# Antibody mutations at the interface with a QdtA cupin protein

The target is the sugar 3,4-ketoisomerase QdtA cupin domain-containing protein of a Nitrososphaerota archaeon, possibly a single domain of it.

Target sequence: MKKIDLKVILESFDHRGAVYRGDYYKKEHFLLAEIKKGKRRGGHYHNKRVHHHVLSGKIIYKEIPLTKKGNHKKNYKEIKRIMKNGDIVKTPAYAAHLLIAIEGSIIFETSDENKTTINYQKYRDQIEIKKN

Starting antibody Fv, numbered sequentially along each chain: VH: DVQLQESGPSLVKPSQTLSLTCSVTGDSITSKIWSWIRKFPGNRLEYMGFVVVDVIFNYNPSLKSRISITRDTSKNQYYLDLNSVTTEDTATYYCANGPLAYWGQGTLVTVSA VL: DIVLTQSPATLSVTPGNSVSLSCRASQSIGKSLHWYQQKSHESPRLLIKYADELESGIPSRFSGSGSGTDFTLSINSVETEDFGMYFCQQFRSNPMTFGGGTKLEIK

Predicted structure:
């Protein structure tokens, strides 16, 4: 079995767990994010596509597609998926997303280094209500 | 509350492999990144590395050829293996979470003939 | 590796007085620095996150300041339970490194 020595630096930690980021490599950026059982992350969208990999644990993944101005599309529907160890989702650009840990989880996120992050209040409210 | 406890031999002979266990209670080891740190005589602390999942880790370059950090999710334990030890590896070994906010009690390992 | 130099190595203080402990980084680390306390026969205890954020459950007499290369841990009105070792730790660059420590002891 080939083992991977992955260079990451602690970016933050709080009651939800730690977030680590990797150094830039060929304009790629990645995060490793812990999410404690019952805690939530996300509540935003990006101008670029991102991939979310569940390296361990189990989450509810929610997604709402938006316009480039951050508005709901006509007749939009929330996408809801249960994701577990080994699952990957490709989160489109301008798609608001929320990750809810059913079990304590580690998420690996990959994206373009020039990604922006814009809050999506409907999902941010769900994070803020569950805080502490 | 999450609690960490180191266990293993207190005496290891030179050239052998030092093997330690960290037992985690109060949370699943699958939820976090886990670290090993050691403290030498004279109060010098050295970060050794961490494990994310069985094949993803980060090791201090000074230990890279000698160190392995693994886990057993069924026992809720993670492990340190340090190969080819010398007396310079005598230290108190601690397990901790990734941010180093929760530490075990530490276990002294002496490397001596 | 980023070298953290702590000074003084030993600091003798009478309880009730205030002290400051220094940590200097060999290159800029922004605020990516933690402070730890380790009492005899205990594991390290996180005191200060990100140079100046007090960890939950730590007495308010502890505070941190600094950014870049120069960092200070301050203890206002030292209490007898504060004696022990203090370490700074950086997490700006791999590998994470610790300072050599400052021993705080009774005068």
């Amino acid at each position: 079995m080939k083992k991977i020595d992955l260079k990451v630096i602690l970016e933050s930690f709080d009651h939800r767990g730690a977030v680590y980021r990797g150094d830039y490599y060929k304009k790629e950026h990645f995060l490793l994010a812990e999410i404690k059982k019952g805690k939530r992350r996300g509540g935003h969208y990006h101008n670029k596509r991102v991939h979310h990999h569940v390296l361990s644990g189990k989450i509810i993944y929610k997604e709402i597609p938006l316009t480039k101005k951050g508005n709901h599309k006509k007749n939009y529907k929330e996408i809801k998926r249960i994701m577990k160890n080994g699952d990957i989702v490709k989160t489109p650009a301008y798609a608001a997303h929320l990750l809810i840990a059913i079990e304590g989880s580690i998420i690996f996120e990959t994206s373009d280094e020039n990604k922006t992050t814009i809050n999506y209040q409907k999902y941010r409210d769900q994070i803020e209500i569950k805080k502490n | 509350d999450v609690q960490l406890q180191e266990s293993g031999p207190s005496l290891v002979k030179p050239s052998q492999t030092l093997s330690l266990t960290c037992s985690v209670t109060g949370d699943s080891i699958t939820s976090k990144i886990w670290s090993w740190i050691r403290k030498f005589p004279g109060n010098r602390l050295e970060y050794m590395g961490f494990v994310v999942v069985d094949v993803i880790f980060n090791y201090n370059p000074s230990l890279k050829s000698r160190i392995s950090i693994t886990r057993d999710t069924s026992k809720n334990q993670y492990y340190l293996d340090l190969n080819s030890v010398t007396t310079e590896d005598t230290a108190t070994y601690y397990c901790a979470n990734g941010p180093l906010a929760y530490w075990g009690q530490g276990t002294l390992v002496t490397v001596s003939a | 590796d980023i070298v953290l130099t702590q000074s003084p190595a030993t600091l003798s203080v009478t309880p009730g007085n205030s002290v400051s402990l220094s940590c200097r980084a060999s290159q800029s680390i922004g605020k990516s620095l933690h402070w730890y306390q380790q009492k005899s026969h205990e594991s390290p205890r996180l005191l200060i996150k990100y140079a100046d954020e007090l960890e939950s459950g730590i007495p308010s007499r502890f505070s941190g300041s600094g950014s870049g290369t120069d960092f200070t841990l301050s203890i206002n009105s030292v209490e007898t339970e504060d004696f022990g070792m203090y370490f700074c730790q950086q997490f700006r660059s791999n590998p994470m490194t610790f300072g050599g420590g400052t021993k705080l002891e009774i005068k």

All structures and binding effects here are predictions from modelled interfaces, not measurements.

## The CDR3 loops

The first candidate combines heavy G to W at position 98 with light R to L at position 92. It ranks far lower than the starting design, which remains the running best. Heavy G98 lies just against target Y20, and light R92 sits near the like charge of target R21. Leucine would remove that repulsion, but the variant cannot be placed reliably on the target. Crowding by tryptophan is a possible cause, although the two effects cannot be separated.

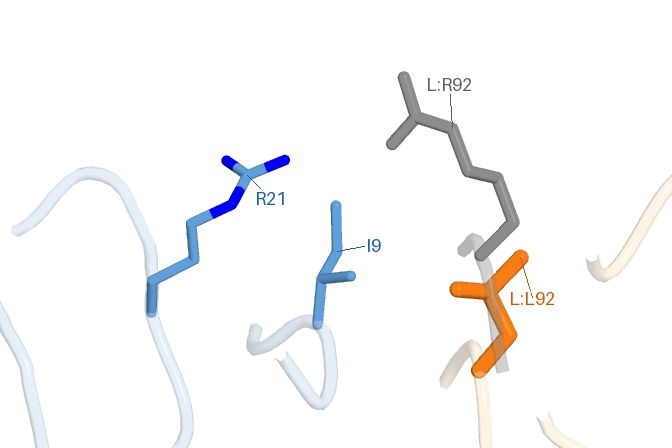
Light R to L at position 92 beside target I9 and R21, with the old side chain gray, the new one orange and target residues blue. The close-ups each come from a single predicted structure, whose polar contacts are dashed; the text goes by what most predictions agree on, which may be fewer bonds.

## Heavy CDR2 and the surrounding loops

With heavy V to T at position 53 and light N to S at position 94, affinity is expected to stay about the same, and neither is kept. The more polar threonine only grazes target L55, which valine packed against. The shorter serine loses the hydrogen bond to the target V8 backbone. Heavy N58 gains packing on target L6, which may offset these losses.

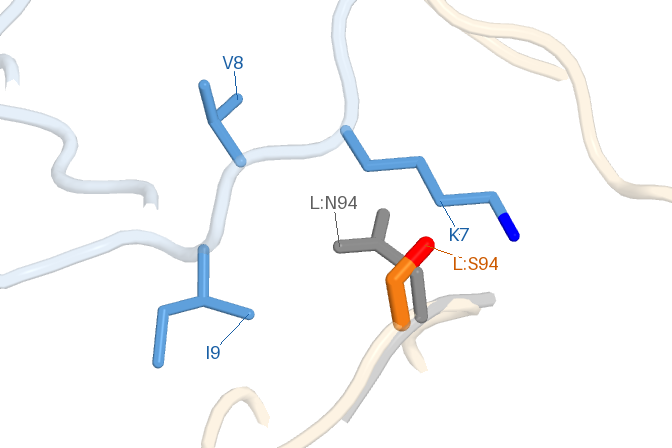
Light N to S at position 94, with target K7, V8 and I9.

Heavy V to L at position 53, paired with light Y to R at position 50, ranks level with the running best and is set aside. Leucine preserves the nonpolar contact with target L55. In light CDR2, arginine hydrogen-bonds to the backbone of target E11, whereas tyrosine bonded to that of F13. Heavy V52 loses its packing on target L32, and heavy N58 its bond to target D5, at no evident net cost.

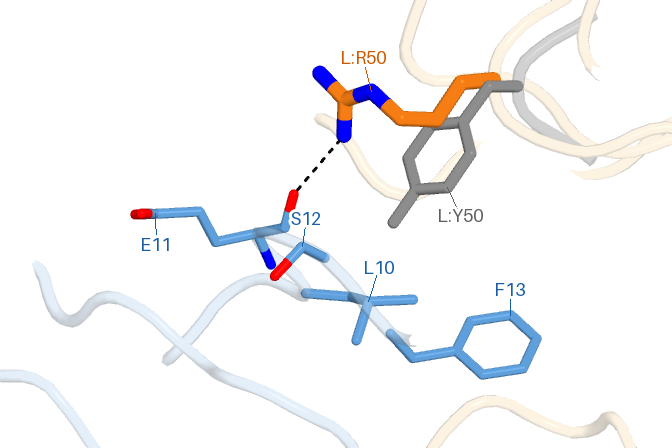
Light Y to R at position 50, with target L10, E11, S12 and F13.

The next candidate carries heavy I to F at position 56 and light Y to E at position 50. It is computed to be neutral and is not adopted. The larger ring extends packing from target L6 to I4 and L55, a suitably hydrophobic patch. Glutamate gives up the bond to target F13 and only brushes target residues 11 to 13, so a gain and a loss may cancel.

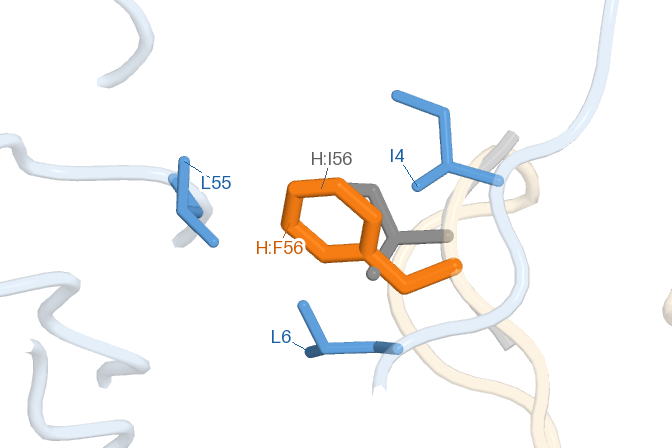
Heavy I to F at position 56, with target I4, L6 and L55.

Combining heavy I to Y at position 56 with heavy G to R at position 98 is expected to reduce affinity greatly, and both are dropped. No dependable binding mode emerges to replace their contacts with target L6 and Y20. Phenylalanine was tolerated at heavy 56, so suspicion falls on the long, charged side chain at heavy 98, though the tyrosine hydroxyl could also contribute.

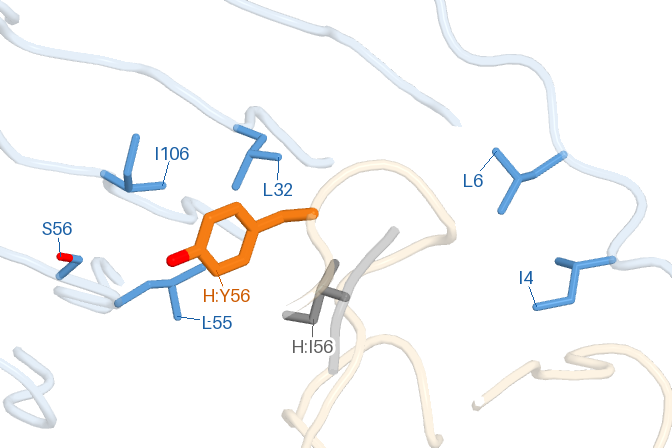
Heavy I to Y at position 56, with target I4, L6, L32, L55, S56 and I106.

Heavy F to Y at position 57 and light Y to S at position 50 leave the ranking essentially unchanged and are not retained. Like phenylalanine, tyrosine lies against target K3, I4 and D5, and its backbone hydrogen-bonds to those of I4 and L6, much as neighboring strands pair. Serine makes no lasting contact, but light K49 takes over the bond to the target F13 backbone, perhaps compensating.

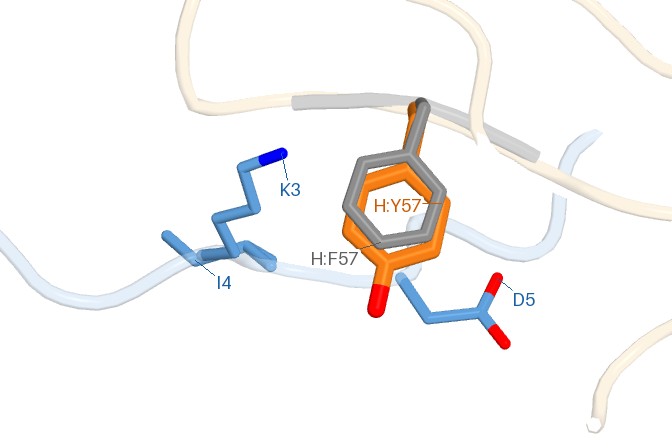
Heavy F to Y at position 57, with target K3, I4 and D5.

Heavy F to Y at position 57 returns, now with heavy Y to H at position 59. This pair is also about equal by the score, so the starting design stands. Heavy 57 keeps its contacts, and histidine, like the tyrosine it replaces, hardly reaches target D5. A new hydrogen bond from the heavy G98 backbone to target Y20 brings no clear advantage.

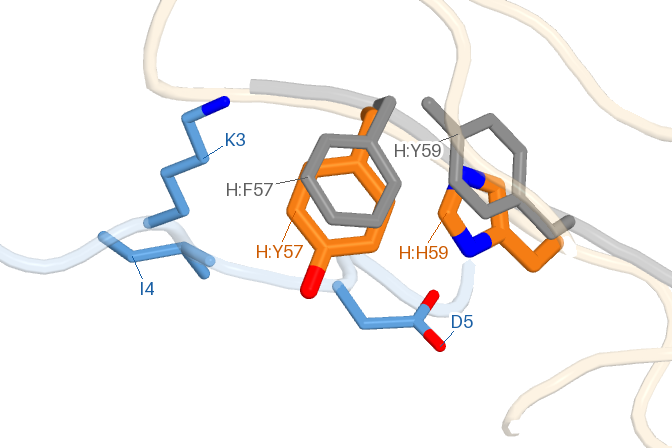
Heavy F to Y at position 57 and Y to H at position 59, with target K3, I4 and D5.

Another candidate makes four heavy mutations: V to Y at position 53, V to F at position 55, F to V at position 57 and P to W at position 99. The set is computed to be strongly unfavorable and is discarded. Before mutation, heavy V53 meets target L55, heavy V55 and F57 pair with the target's N-terminal backbone, and heavy P99 nestles against target L10, F13 and A18. Afterward, the complex has no trustworthy arrangement. Three new aromatic side chains may overfill these sites, but no single mutation can be blamed.

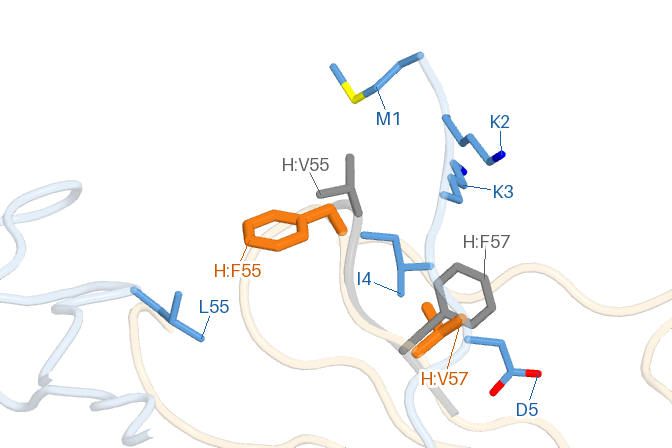
Heavy F to V at position 57 and V to F at position 55, laid onto the earlier design's pose, with target M1, K2, K3, I4, D5 and L55.

## Heavy CDR1 and the neighboring loops

Heavy K to S at position 32, together with light Y to N at position 50, is expected to enhance affinity, and this candidate becomes the running best. In heavy CDR1, lysine rested against target E34. Serine instead hydrogen-bonds to target K36, and heavy D27 gains a salt bridge to the same residue. Removing a positive charge may make room for the target's lysine. Light N50 loses the F13 backbone bond and has no persistent contact, so the heavy mutation is the likelier contributor, although it is not tested alone.

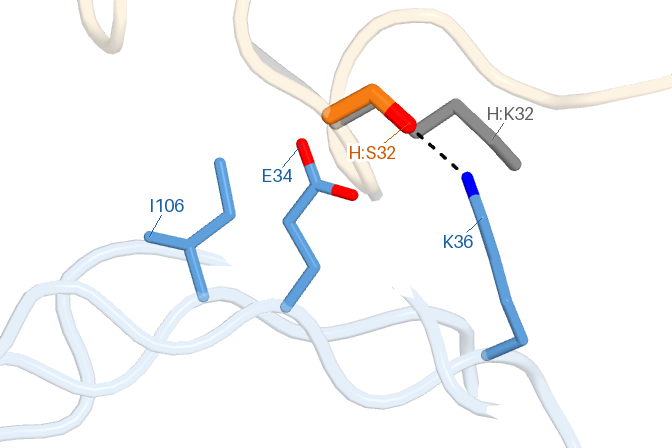
Heavy K to S at position 32, with target E34, K36 and I106.

Heavy V to D at position 55 with heavy G to F at position 98 is far inferior by the score, and the running best holds. Aspartate loses valine's packing on target M1 and its backbone bond to I4. Phenylalanine reaches target V8 and Y20, but heavy P99 loses target A18, and light L46 and K49 lose target F13. The ring may push the surrounding residues away, consistent with the outcomes for tryptophan and arginine at heavy 98.

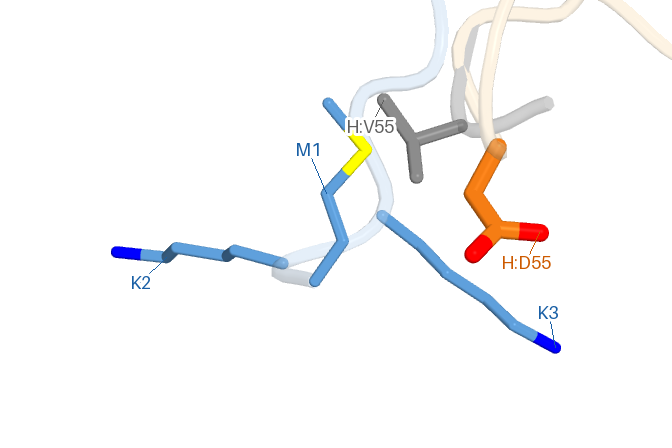
Heavy V to D at position 55, with target M1, K2 and K3.

A candidate with heavy I to V at position 33 and heavy P to L at position 99 ranks much lower and is rejected. Heavy I33 packs against target Y20 and L32 and bonds through its backbone to E34, while heavy P99 fits against target L10, F13 and A18. The variant has no reliable pose, so its contacts cannot explain the result. Both mutations stay nonpolar, which suggests that shape or loop rigidity matters.

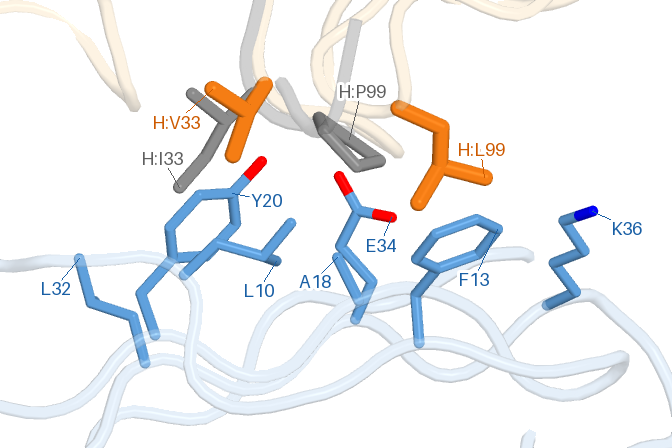
Heavy P to L at position 99 and I to V at position 33, with target L10, F13, A18, Y20, L32, E34 and K36.

## Heavy CDR2 and light CDR3 along the target's N-terminal segment

The following candidate joins heavy D to Q at position 27, F to Y at position 50 and F to K at position 57 with light N to I at position 94. It is expected to reduce affinity and is not carried forward. Glutamine forfeits the salt bridge to target K36, and heavy S32 switches from K36 to E34. Heavy K57 loses its packing and backbone pairing along target residues 3 to 6, possibly repelled by target K3. Heavy V55 and N58 also lose bonds to target I4 and D5. Heavy Y50 adds a bond to the target V8 backbone, and light I94 trades its V8 bond for packing on I9, but these and other new contacts apparently do not compensate.

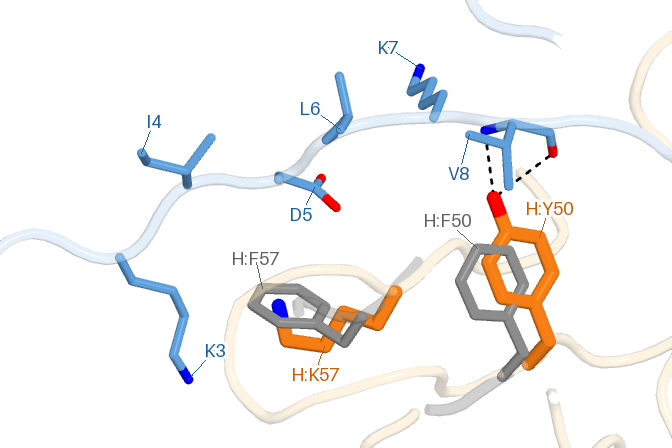
Heavy F to K at position 57 and F to Y at position 50, with target K3, I4, D5, L6, K7 and V8.

Heavy N to S at position 58 and light F to S at position 91 are computed to be favorable together, giving a new running best. Heavy S58 drops the bond to target D5 but keeps both contacts with L6. Light S91 still packs on target L10 and adds a backbone-to-backbone bond with it. Heavy F50 gains target Y20 and L32, and heavy I33 gains E34, although the salt bridge to target K36 disappears. Smaller side chains may let the surfaces settle closer.

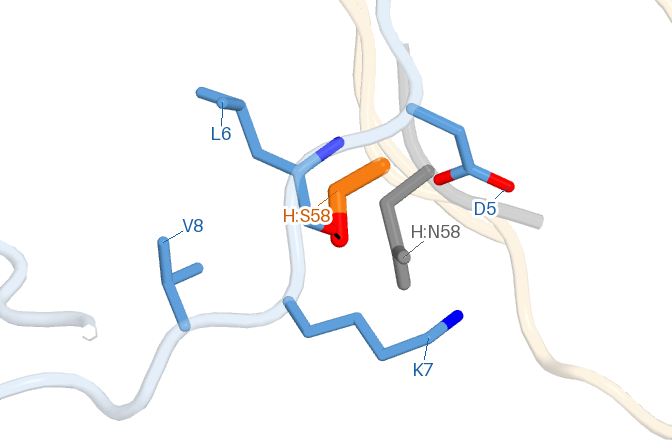
Heavy N to S at position 58, with target D5, L6, K7 and V8.

Heavy F to L at position 50 and F to M at position 57 come with light G to K at position 30 and N to Y at position 50. This candidate ranks higher, and all four are kept. Heavy L50 retains target Y20 but loses V8 and L32. Heavy M57 packs only on target K3, yet preserves the backbone pairing. The restored light Y50 packs on target S12 and F13 and bonds to the S12 backbone, while light K30 makes no stable contact. Heavy Y59 and K64 now engage target D5, the latter by a salt bridge, and light N94 bonds to the target V8 backbone. These gains may outweigh the lost packing, but no mutation is isolated.

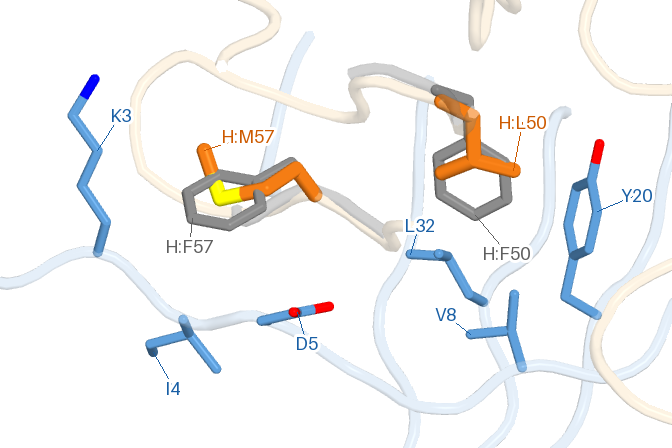
Heavy F to M at position 57 and F to L at position 50, with target K3, I4, D5, V8, Y20 and L32.

## The complete interface

This candidate is the overall best, with a confidently modelled interface and a far higher rank than the start. It differs by heavy S32, L50, M57 and S58 and light K30 and S91.

Final sequence: VH: DVQLQESGPSLVKPSQTLSLTCSVTGDSITSSIWSWIRKFPGNRLEYMGLVVVDVIMSYNPSLKSRISITRDTSKNQYYLDLNSVTTEDTATYYCANGPLAYWGQGTLVTVSA VL: DIVLTQSPATLSVTPGNSVSLSCRASQSIKKSLHWYQQKSHESPRLLIKYADELESGIPSRFSGSGSGTDFTLSINSVETEDFGMYFCQQSRSNPMTFGGGTKLEIK

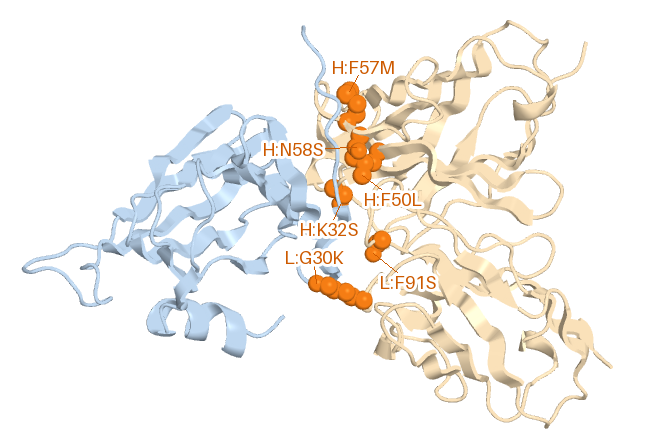
The whole final complex, with the target pale blue, the binder pale orange and side chains that differ from the start as orange spheres.

The predictions favor backbone pairing of heavy 55 and 57 with target I4 and L6, with valine at heavy 55 and an uncharged phenylalanine, tyrosine or methionine at heavy 57. Nonpolar residues at heavy 33, 50, 52, 53 and 56 suit target L6, Y20, L32, L55 and I106. Heavy G98 and P99 appear best left compact against target Y20, L10, F13 and A18. Serines at heavy 32, heavy 58 and light 91 accompany predicted gains, and heavy K64 complements target D5. Light 50 tolerates varied side chains, with tyrosine covering target S12 and F13 in the best design.

The predictions argue against large side chains at heavy 98, replacing heavy P99, and charges at heavy 55 or 57, although each of these was tested only alongside other mutations.